The target is a bacterial GIY-YIG domain-containing protein.

Target sequence: MWNKNYFVYITTNPKKTAYYVGMTNNLERRLEEHRENKGKPETFAGKYYCYNLVYYERHTTANHAIEREGEVKLMNREEKEKLIKSANPKLLFLKIEG

Starting minibinder sequence: SSRAFFRDFAAKLRAIVATIDQYDPNDPESVRAFKILIGELFGLYDDEELAKVPDEFFDILGDDFLSMREIGDRSVAVLEKRAQ

Predicted complex (target, then binder):
């Protein structure tokens, strides 16, 4: 059985002033790419220095992840923070290692 | 075959992208609806086939820096490259 993990995730900058919403099928790889881009302006995460993971959720189908990513992207700042705090009340920067 | 899978997927994706002018690129809910149509294509294929889709395809769909047109064009290009 092929492993199908799709993630909707939220990263932020060090001062927690901007939130980036992303989707990927490999969260660890994608977060490493964000960190290695070193503030490159050609991506949203790079332009706004949003490299610190504060929230993620796993979906077993791509379609559900795509729908959810769209929902989260439509949230305003207060709604995003409420979502993040539901699983991460102290807004800690999360690690995705085994 | 892998070529046949990518050719079929790309053809169906091109059909969706051909409807792009029915969506308002300045309305986030409209952009979301366009992306949902693309996501529905995943339901047409089994897990073995979907495992062949490059990671780049998923990254393109979620890239806020890309316009709706760029998402459509680049996602098709990723599949067509594999269909060769």
């Amino acid at each position: 059985m092929w492993n199908k993990n799709y993630f909707v995730y939220i990263t932020t900058n060090p001062k927690k002033t901007a939130y980036y919403v992303g989707m990927t099928n490999n969260l660890e790889r994608r977060l490493e790419e964000h960190r290695e881009n070193k503030g490159k302006p050609e991506t949203f995460a790079g332009k706004y220095y949003c490299y610190n993971l504060v929230y993620y959720e796993r979906h077993t189908t791509a379609n559900h992840a795509i729908e959810r990513e769209g929902e989260v992207k439509l949230m305003n700042r207060e709604e995003k923070e409420k979502l993040i705090k539901s699983a991460n009340p102290k807004l800690l920067f999360l690690k995705i290692e085994g | 075959s892998s070529r046949a899978f990518f050719r079929d997927f790309a053809a169906k994706l091109r059909a969706i992208v051909a409807t792009i002018d029915q969506y308002d690129p300045n309305d986030p809910e409209s952009v979301r609806a366009f992306k949902i149509l693309i996501g529905e294509l995943f339901g047409l294929y089994d897990d073995e086939e979907l495992a062949k889709v490059p990671d780049e395809f998923f990254d393109i769909l979620g890239d806020d820096f890309l316009s709706m047109r760029e998402i459509g064009d680049r996602s098709v290009a990723v599949l067509e490259k594999r269909a060769q």

All structures and all effects of edits described here come from computed predictions, not from measurements.

## Mutant 1

The starting design is our baseline. Its F42, in helix 2, rests against target A62, and its D47, in helix 3, against target W2. In which direction do F42->L and D47->P together shift affinity?

Result: Downward; predicted affinity drops. The mutant has no reliable bound pose. Proline may disturb helix 3, but this pair cannot tell us which edit is responsible.

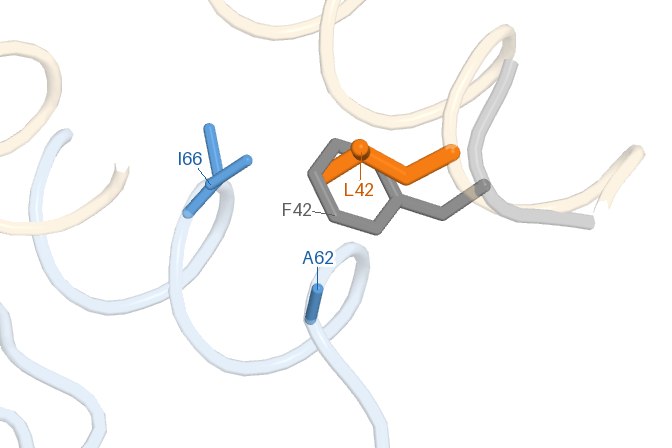
Binder edit F42->L beside target A62 and I66, with the old side chain gray, the new one orange and target residues blue. These views use one predicted model apiece and draw its polar contacts as dashes; some don't hold up in repeat predictions, and the text doesn't count them.

## Mutant 2

Binder K35 forms a salt bridge with target E69 while lying near the like charge of target K73, and binder A51 touches target W2. Is binding gained or reduced with K35->A and A51->W?

Result: Reduced, in the prediction. No dependable placement emerges, so the new contacts are unknown. Alanine cannot keep the salt bridge, and tryptophan may be too bulky beside target W2; either could account for the loss.

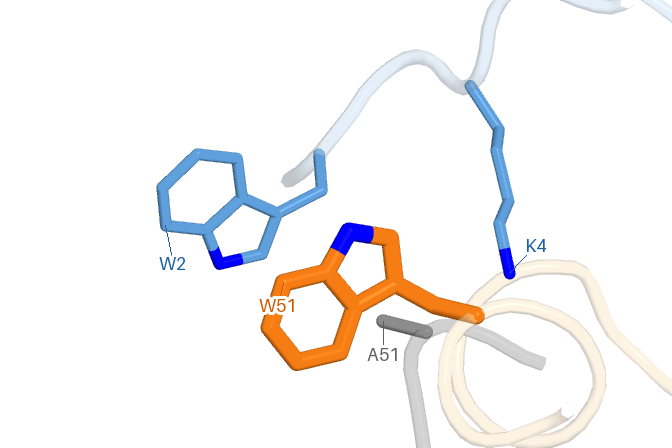
Binder edit A51->W with target W2 and K4.

## Mutant 3

Binder I36, in helix 2, leans on target E67, and binder D47 on target W2. Is it correct to say that a mutant with I36->V and D47->L outperforms the baseline?

Result: No; it is predicted to underperform. Its position on the target is uncertain. One edit shortens a hydrophobic side chain and the other removes a charge, and their effects cannot be separated here.

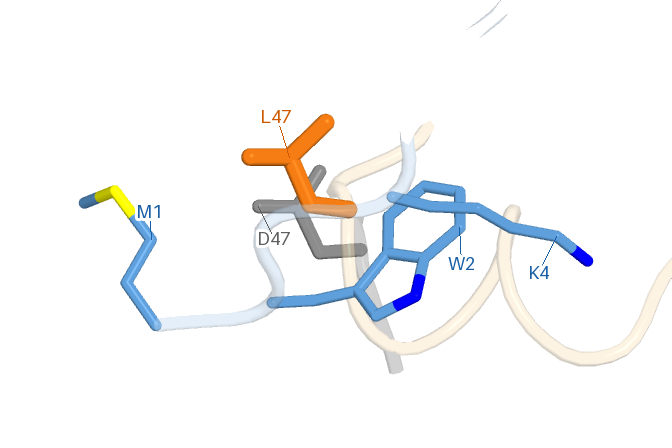
Binder edit D47->L with target M1, W2 and K4.

## Mutant 4

Now take F42->L alone, replacing the binder ring that meets target A62. Does this mutant gain or lose affinity?

Result: It loses predicted affinity, again without a trustworthy pose. The leucine edit is therefore enough to hurt this baseline, with no proline involved. Leucine is still hydrophobic, so the likely trouble is how its shape fits against the target helix.

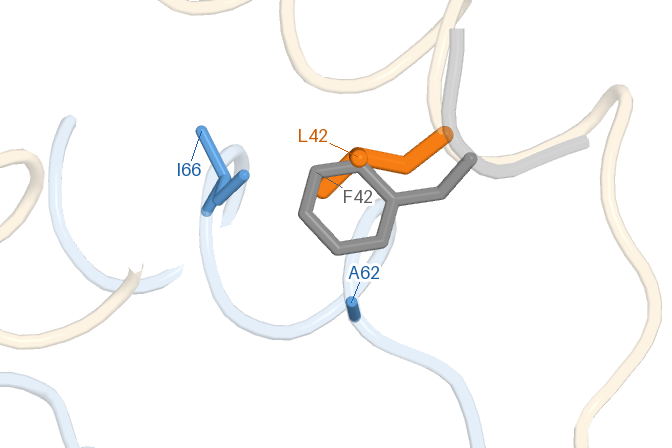
Binder edit F42->L with target A62 and I66.

## Mutant 5

Binder E48 touches target W2. Binder D64, in a loop, packs against target K73 and forms a salt bridge with it, but also sits near the negative target E69. Could you say whether E48->R and D64->A give the target a stronger partner?

Result: No, a far weaker one is predicted, with no well-defined binding mode. The charge reversal at 48, the lost salt bridge at 64, or both may be responsible.

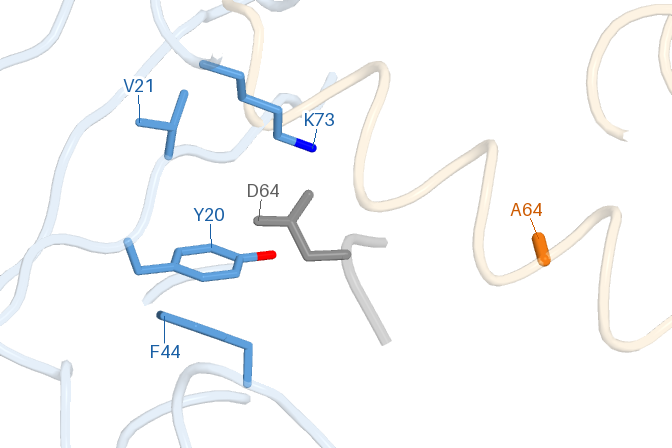
Binder edit D64->A, laid onto the baseline pose, with target Y20, V21, F44 and K73.

## Mutant 6

Binder D55, in helix 4, lies against target N25 and R29, making a hydrogen bond to the first and a salt bridge to the second. Binder D47 contacts target W2. Which way do D47->S and D55->S move affinity?

Result: Downward; computed affinity falls, and the pose is unresolved. Serine is short and neutral, so losing the charge pair with target R29 is a plausible cause, though the edit at 47 may contribute.

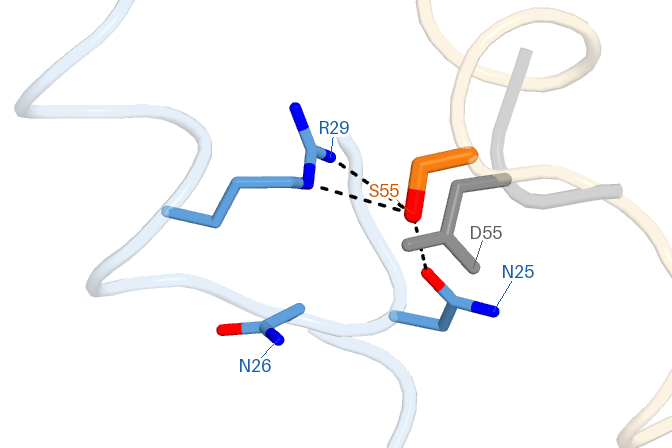
Binder edit D55->S with target N25, N26 and R29.

## Mutant 7

Return to binder E48, against target W2, and binder D64, paired with target K73. Is binding gained or reduced with E48->D and D64->M?

Result: Greatly reduced, as modelled. The binder cannot be placed with confidence. Position 48 keeps its charge this time, which casts suspicion on the replacement at 64, but the shorter side chain at 48 could matter too.

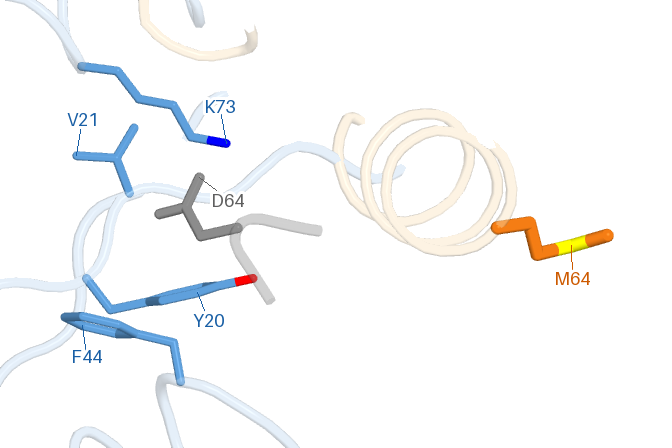
Binder edit D64->M, laid onto the baseline pose, with target Y20, V21, F44 and K73.

## Mutant 8

Binder I36 touches target E67, and binder D64 lies between an attractive target K73 and a repulsive target E69. Is it correct to say that I36->N with D64->P outperforms the baseline?

Result: Yes; it is predicted to bind far better, and becomes the baseline. Binder P64 packs against target strand residues Y20, V21 and G22, while N36 only grazes target I66 and E67. Binder G62 trades its hydrogen bond to target K73 for a backbone-to-backbone bond with target M23. Binder F42 adds target I66, and binder F65 gains target Y20 while leaving T43.

Proline probably stiffens the loop in a shape that suits the strand, as alanine and methionine may not. Still, the two edits arrive together, so neither can take sole credit.

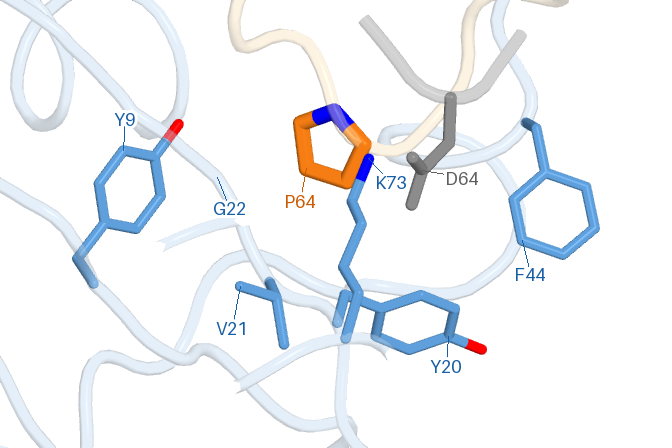
Binder edit D64->P with target Y9, Y20, V21, G22, F44 and K73.

## Mutant 9

In the new baseline, binder N36 just brushes target I66 and E67. Does N36->W gain or lose affinity?

Result: It loses affinity in the prediction. Binder W36 packs against target E67, and binder R32 picks up target E71. These added contacts do not explain the loss; perhaps a large ring sits poorly beside this acidic stretch of helix.

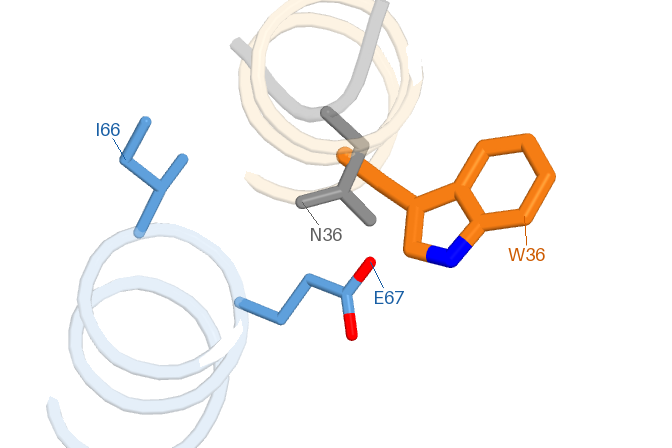
Binder edit N36->W with target I66 and E67.

## Mutant 10

Binder E40, in helix 2, makes only glancing contact with target N63. Does E40->Y give the target a stronger partner?

Result: No, a roughly equivalent one by prediction, so the baseline keeps E40. Tyrosine also scarcely reaches target N63, suggesting that this position is too peripheral for either side chain to contribute much.

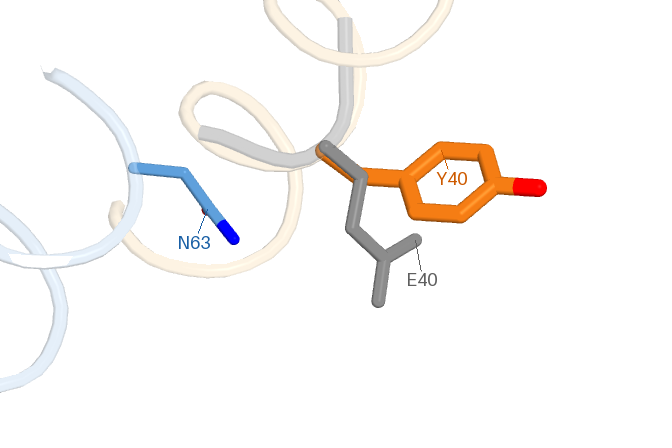
Binder edit E40->Y with target N63.

## Mutant 11

Binder F42 now rests on both A62 and I66 of the target. In which direction does F42->V shift affinity?

Result: Upward; predicted affinity rises, and V42 joins N36 and P64 in the baseline. Valine keeps target I66 but not A62. Binder R32 gains target E71, while binder L61 eases away from target M23 and I66.

The compact, beta-branched valine may let helix 2 settle more comfortably. Smaller is not automatically better, however: leucine lowers predicted binding in mutant 4, albeit on a different baseline.

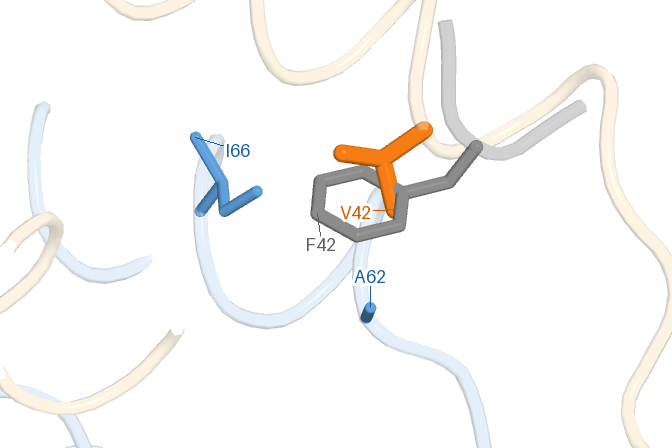
Binder edit F42->V with target A62 and I66.

## Mutant 12

Binder F9, in helix 1, has no consistent contact with the target, whereas the binder's loop residue F65 nestles against target Y20, F44 and A45. Is binding gained or reduced with F9->L and F65->K?

Result: Sharply reduced, in the prediction. The binder adopts a different pose, in which neither new residue holds a steady target contact. A charged lysine is probably a poor match for the aromatic patch, though an effect of L9 on the binder's own fold cannot be excluded.

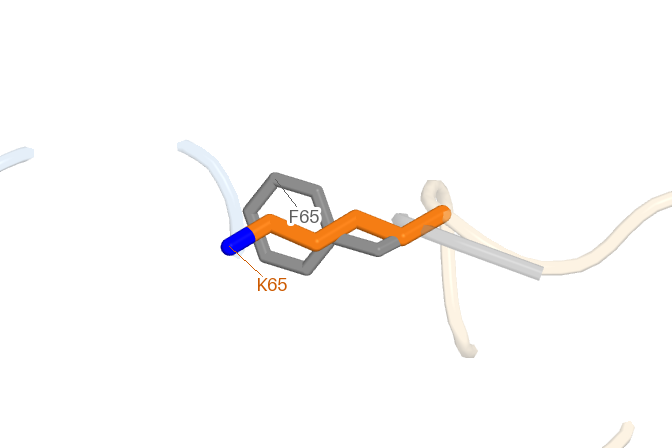
Binder edit F65->K, with the old binder laid onto the new pose and no target residue close enough to draw.

## Mutant 13

Binder D59 hydrogen-bonds to target T24, forms a salt bridge with target R29 and touches target R30, with the like-charged target E33 nearby. Binder L61 lightly contacts target M23, I66 and E69. Is it correct to say that D59->E with L61->I outperforms the baseline?

Result: No; it is predicted to underperform by a wide margin, and no reliable pose appears. Both edits look conservative, yet glutamate may overreach the polar partners, and isoleucine's branching may strain helix 4. We cannot assign the loss to either alone.

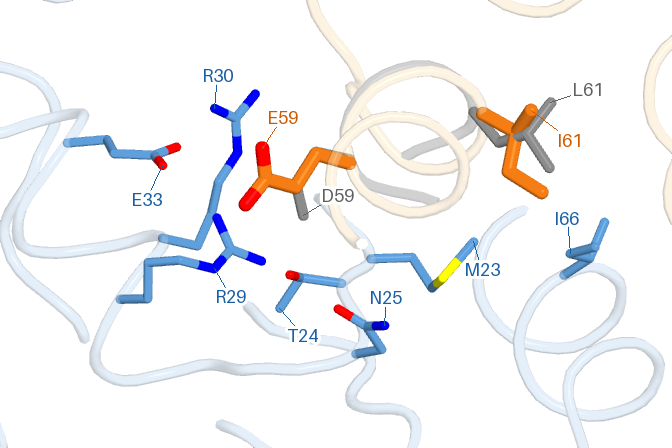
Binder edits D59->E and L61->I, laid onto the baseline pose, with target M23, T24, N25, R29, R30, E33 and I66.

## Mutant 14

Consider binder F65 by itself, its ring against target Y20, F44 and A45. Does F65->G gain or lose affinity?

Result: It loses a great deal of predicted affinity. The pose changes, and G65 makes no lasting target contact. This single edit shows that the position matters, probably because the ring anchors the loop, while glycine removes that anchor and adds flexibility.

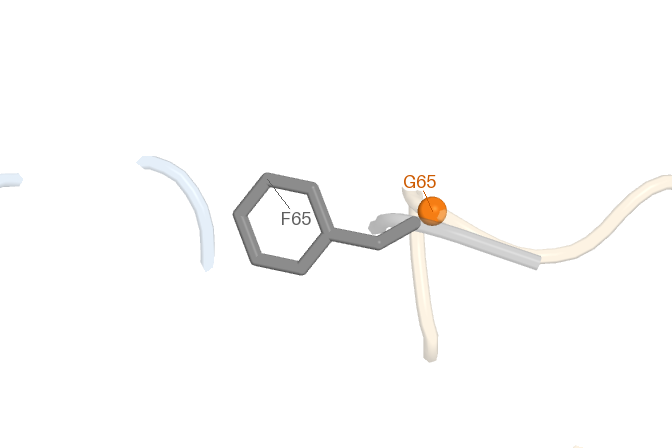
Binder edit F65->G, with the old binder laid onto the new pose and no target residue near enough to show.

## Mutant 15

Binder V42 touches target I66, and binder D59 engages target T24, R29 and R30. Could you say whether V42->F and D59->A give the target a stronger partner?

Result: No, a weaker one is expected. Binder F42 meets target A62 and I66, and binder L61 returns to target M23 and I66. Binder A59 keeps only target R30, and binder D55 no longer packs against target N25.

Losing the hydrogen bond and salt bridge at 59 may hurt. But mutant 11 already favors valine over phenylalanine at 42, so the separate cost of alanine is unknown.

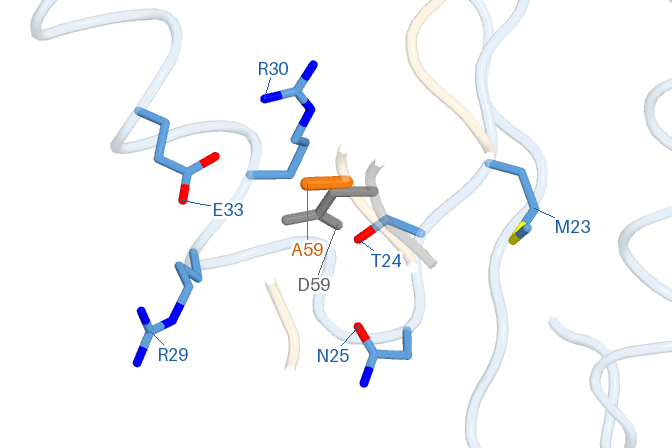
Binder edit D59->A with target M23, T24, N25, R29, R30 and E33.

## Mutant 16

Binder F65 spans target Y20, F44 and A45. Which way does F65->L move affinity?

Result: Downward; modelled affinity drops. Leucine holds target Y20 and F44 but misses A45. Binder K35 and L61 gain packing with target E69 and I66, respectively, while binder R32 loses target G70 and E71. The loss is milder than with glycine, suggesting that an aliphatic side chain does part of the job but a broad, flat ring does it better.

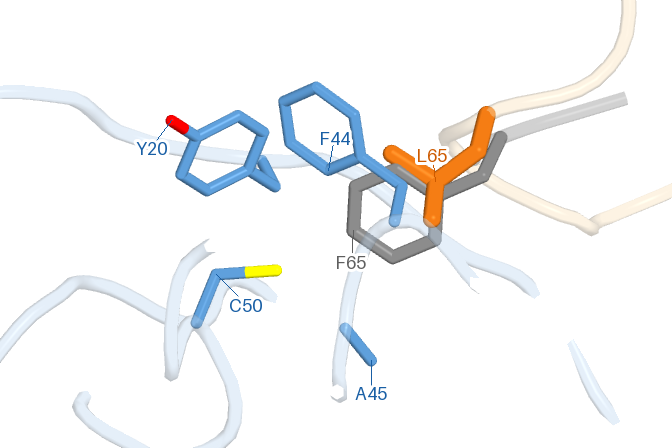
Binder edit F65->L with target Y20, F44, A45 and C50.

## Mutant 17

Binder N36 skims target I66 and E67. Is binding gained or reduced with N36->L?

Result: Neither; predicted binding is about the same, and N36 stays. Leucine packs against target E67, while binder R32 loses target E71. Asparagine's polar group therefore seems dispensable, which hints, without proving it, that proline drives the gain in mutant 8.

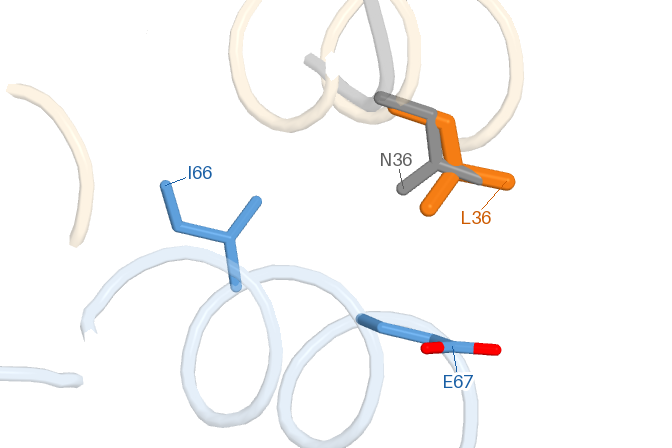
Binder edit N36->L with target I66 and E67.

## What the target wants

The best design is mutant 11, carrying I36->N, F42->V and D64->P. It is predicted to bind far better than the start, with a confidently modelled interface.

Final sequence: SSRAFFRDFAAKLRAIVATIDQYDPNDPESVRAFKNLIGELVGLYDDEELAKVPDEFFDILGDPFLSMREIGDRSVAVLEKRAQ

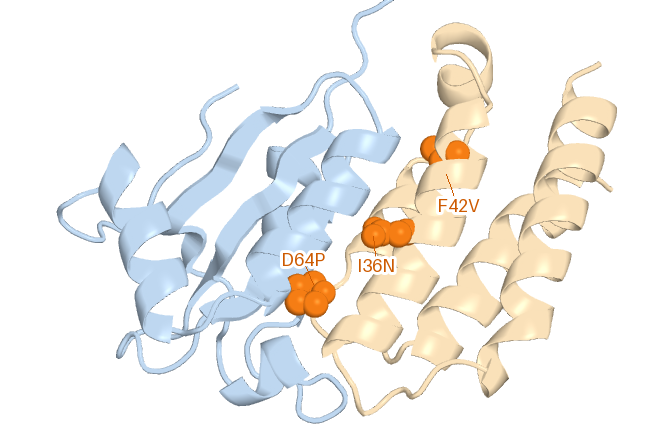
The whole final complex, with the target pale blue, the binder pale orange and side chains that differ from the start as orange spheres.

The predictions favor a binder loop fitted to the target's strand and neighboring aromatic patch. That means proline at 64 against target Y20, V21 and G22, a backbone hydrogen bond from binder G62 to target M23, and phenylalanine at 65 against target Y20, F44 and A45.

Beside this loop, the favored design answers the target's arginines with aspartates: binder D55 and D59 pair with target R29, and binder D63 with target R30, though none is tested alone. On helix 2, it places a compact valine at 42 against target I66, pairs K35 with target E69, and lays R32 along target G70, E71 and L74. Binder position 36 accepts asparagine or leucine, and position 40 glutamate or tyrosine.

The predictions argue against removing the ring at 65, placing tryptophan at 36 or, at least in the starting design, placing leucine at 42. Paired edits also suggest caution in disturbing binder K35, D55, D59 or helix 3. Added contact alone is not enough: the predictions favor side chains whose shape and charge match the local surface.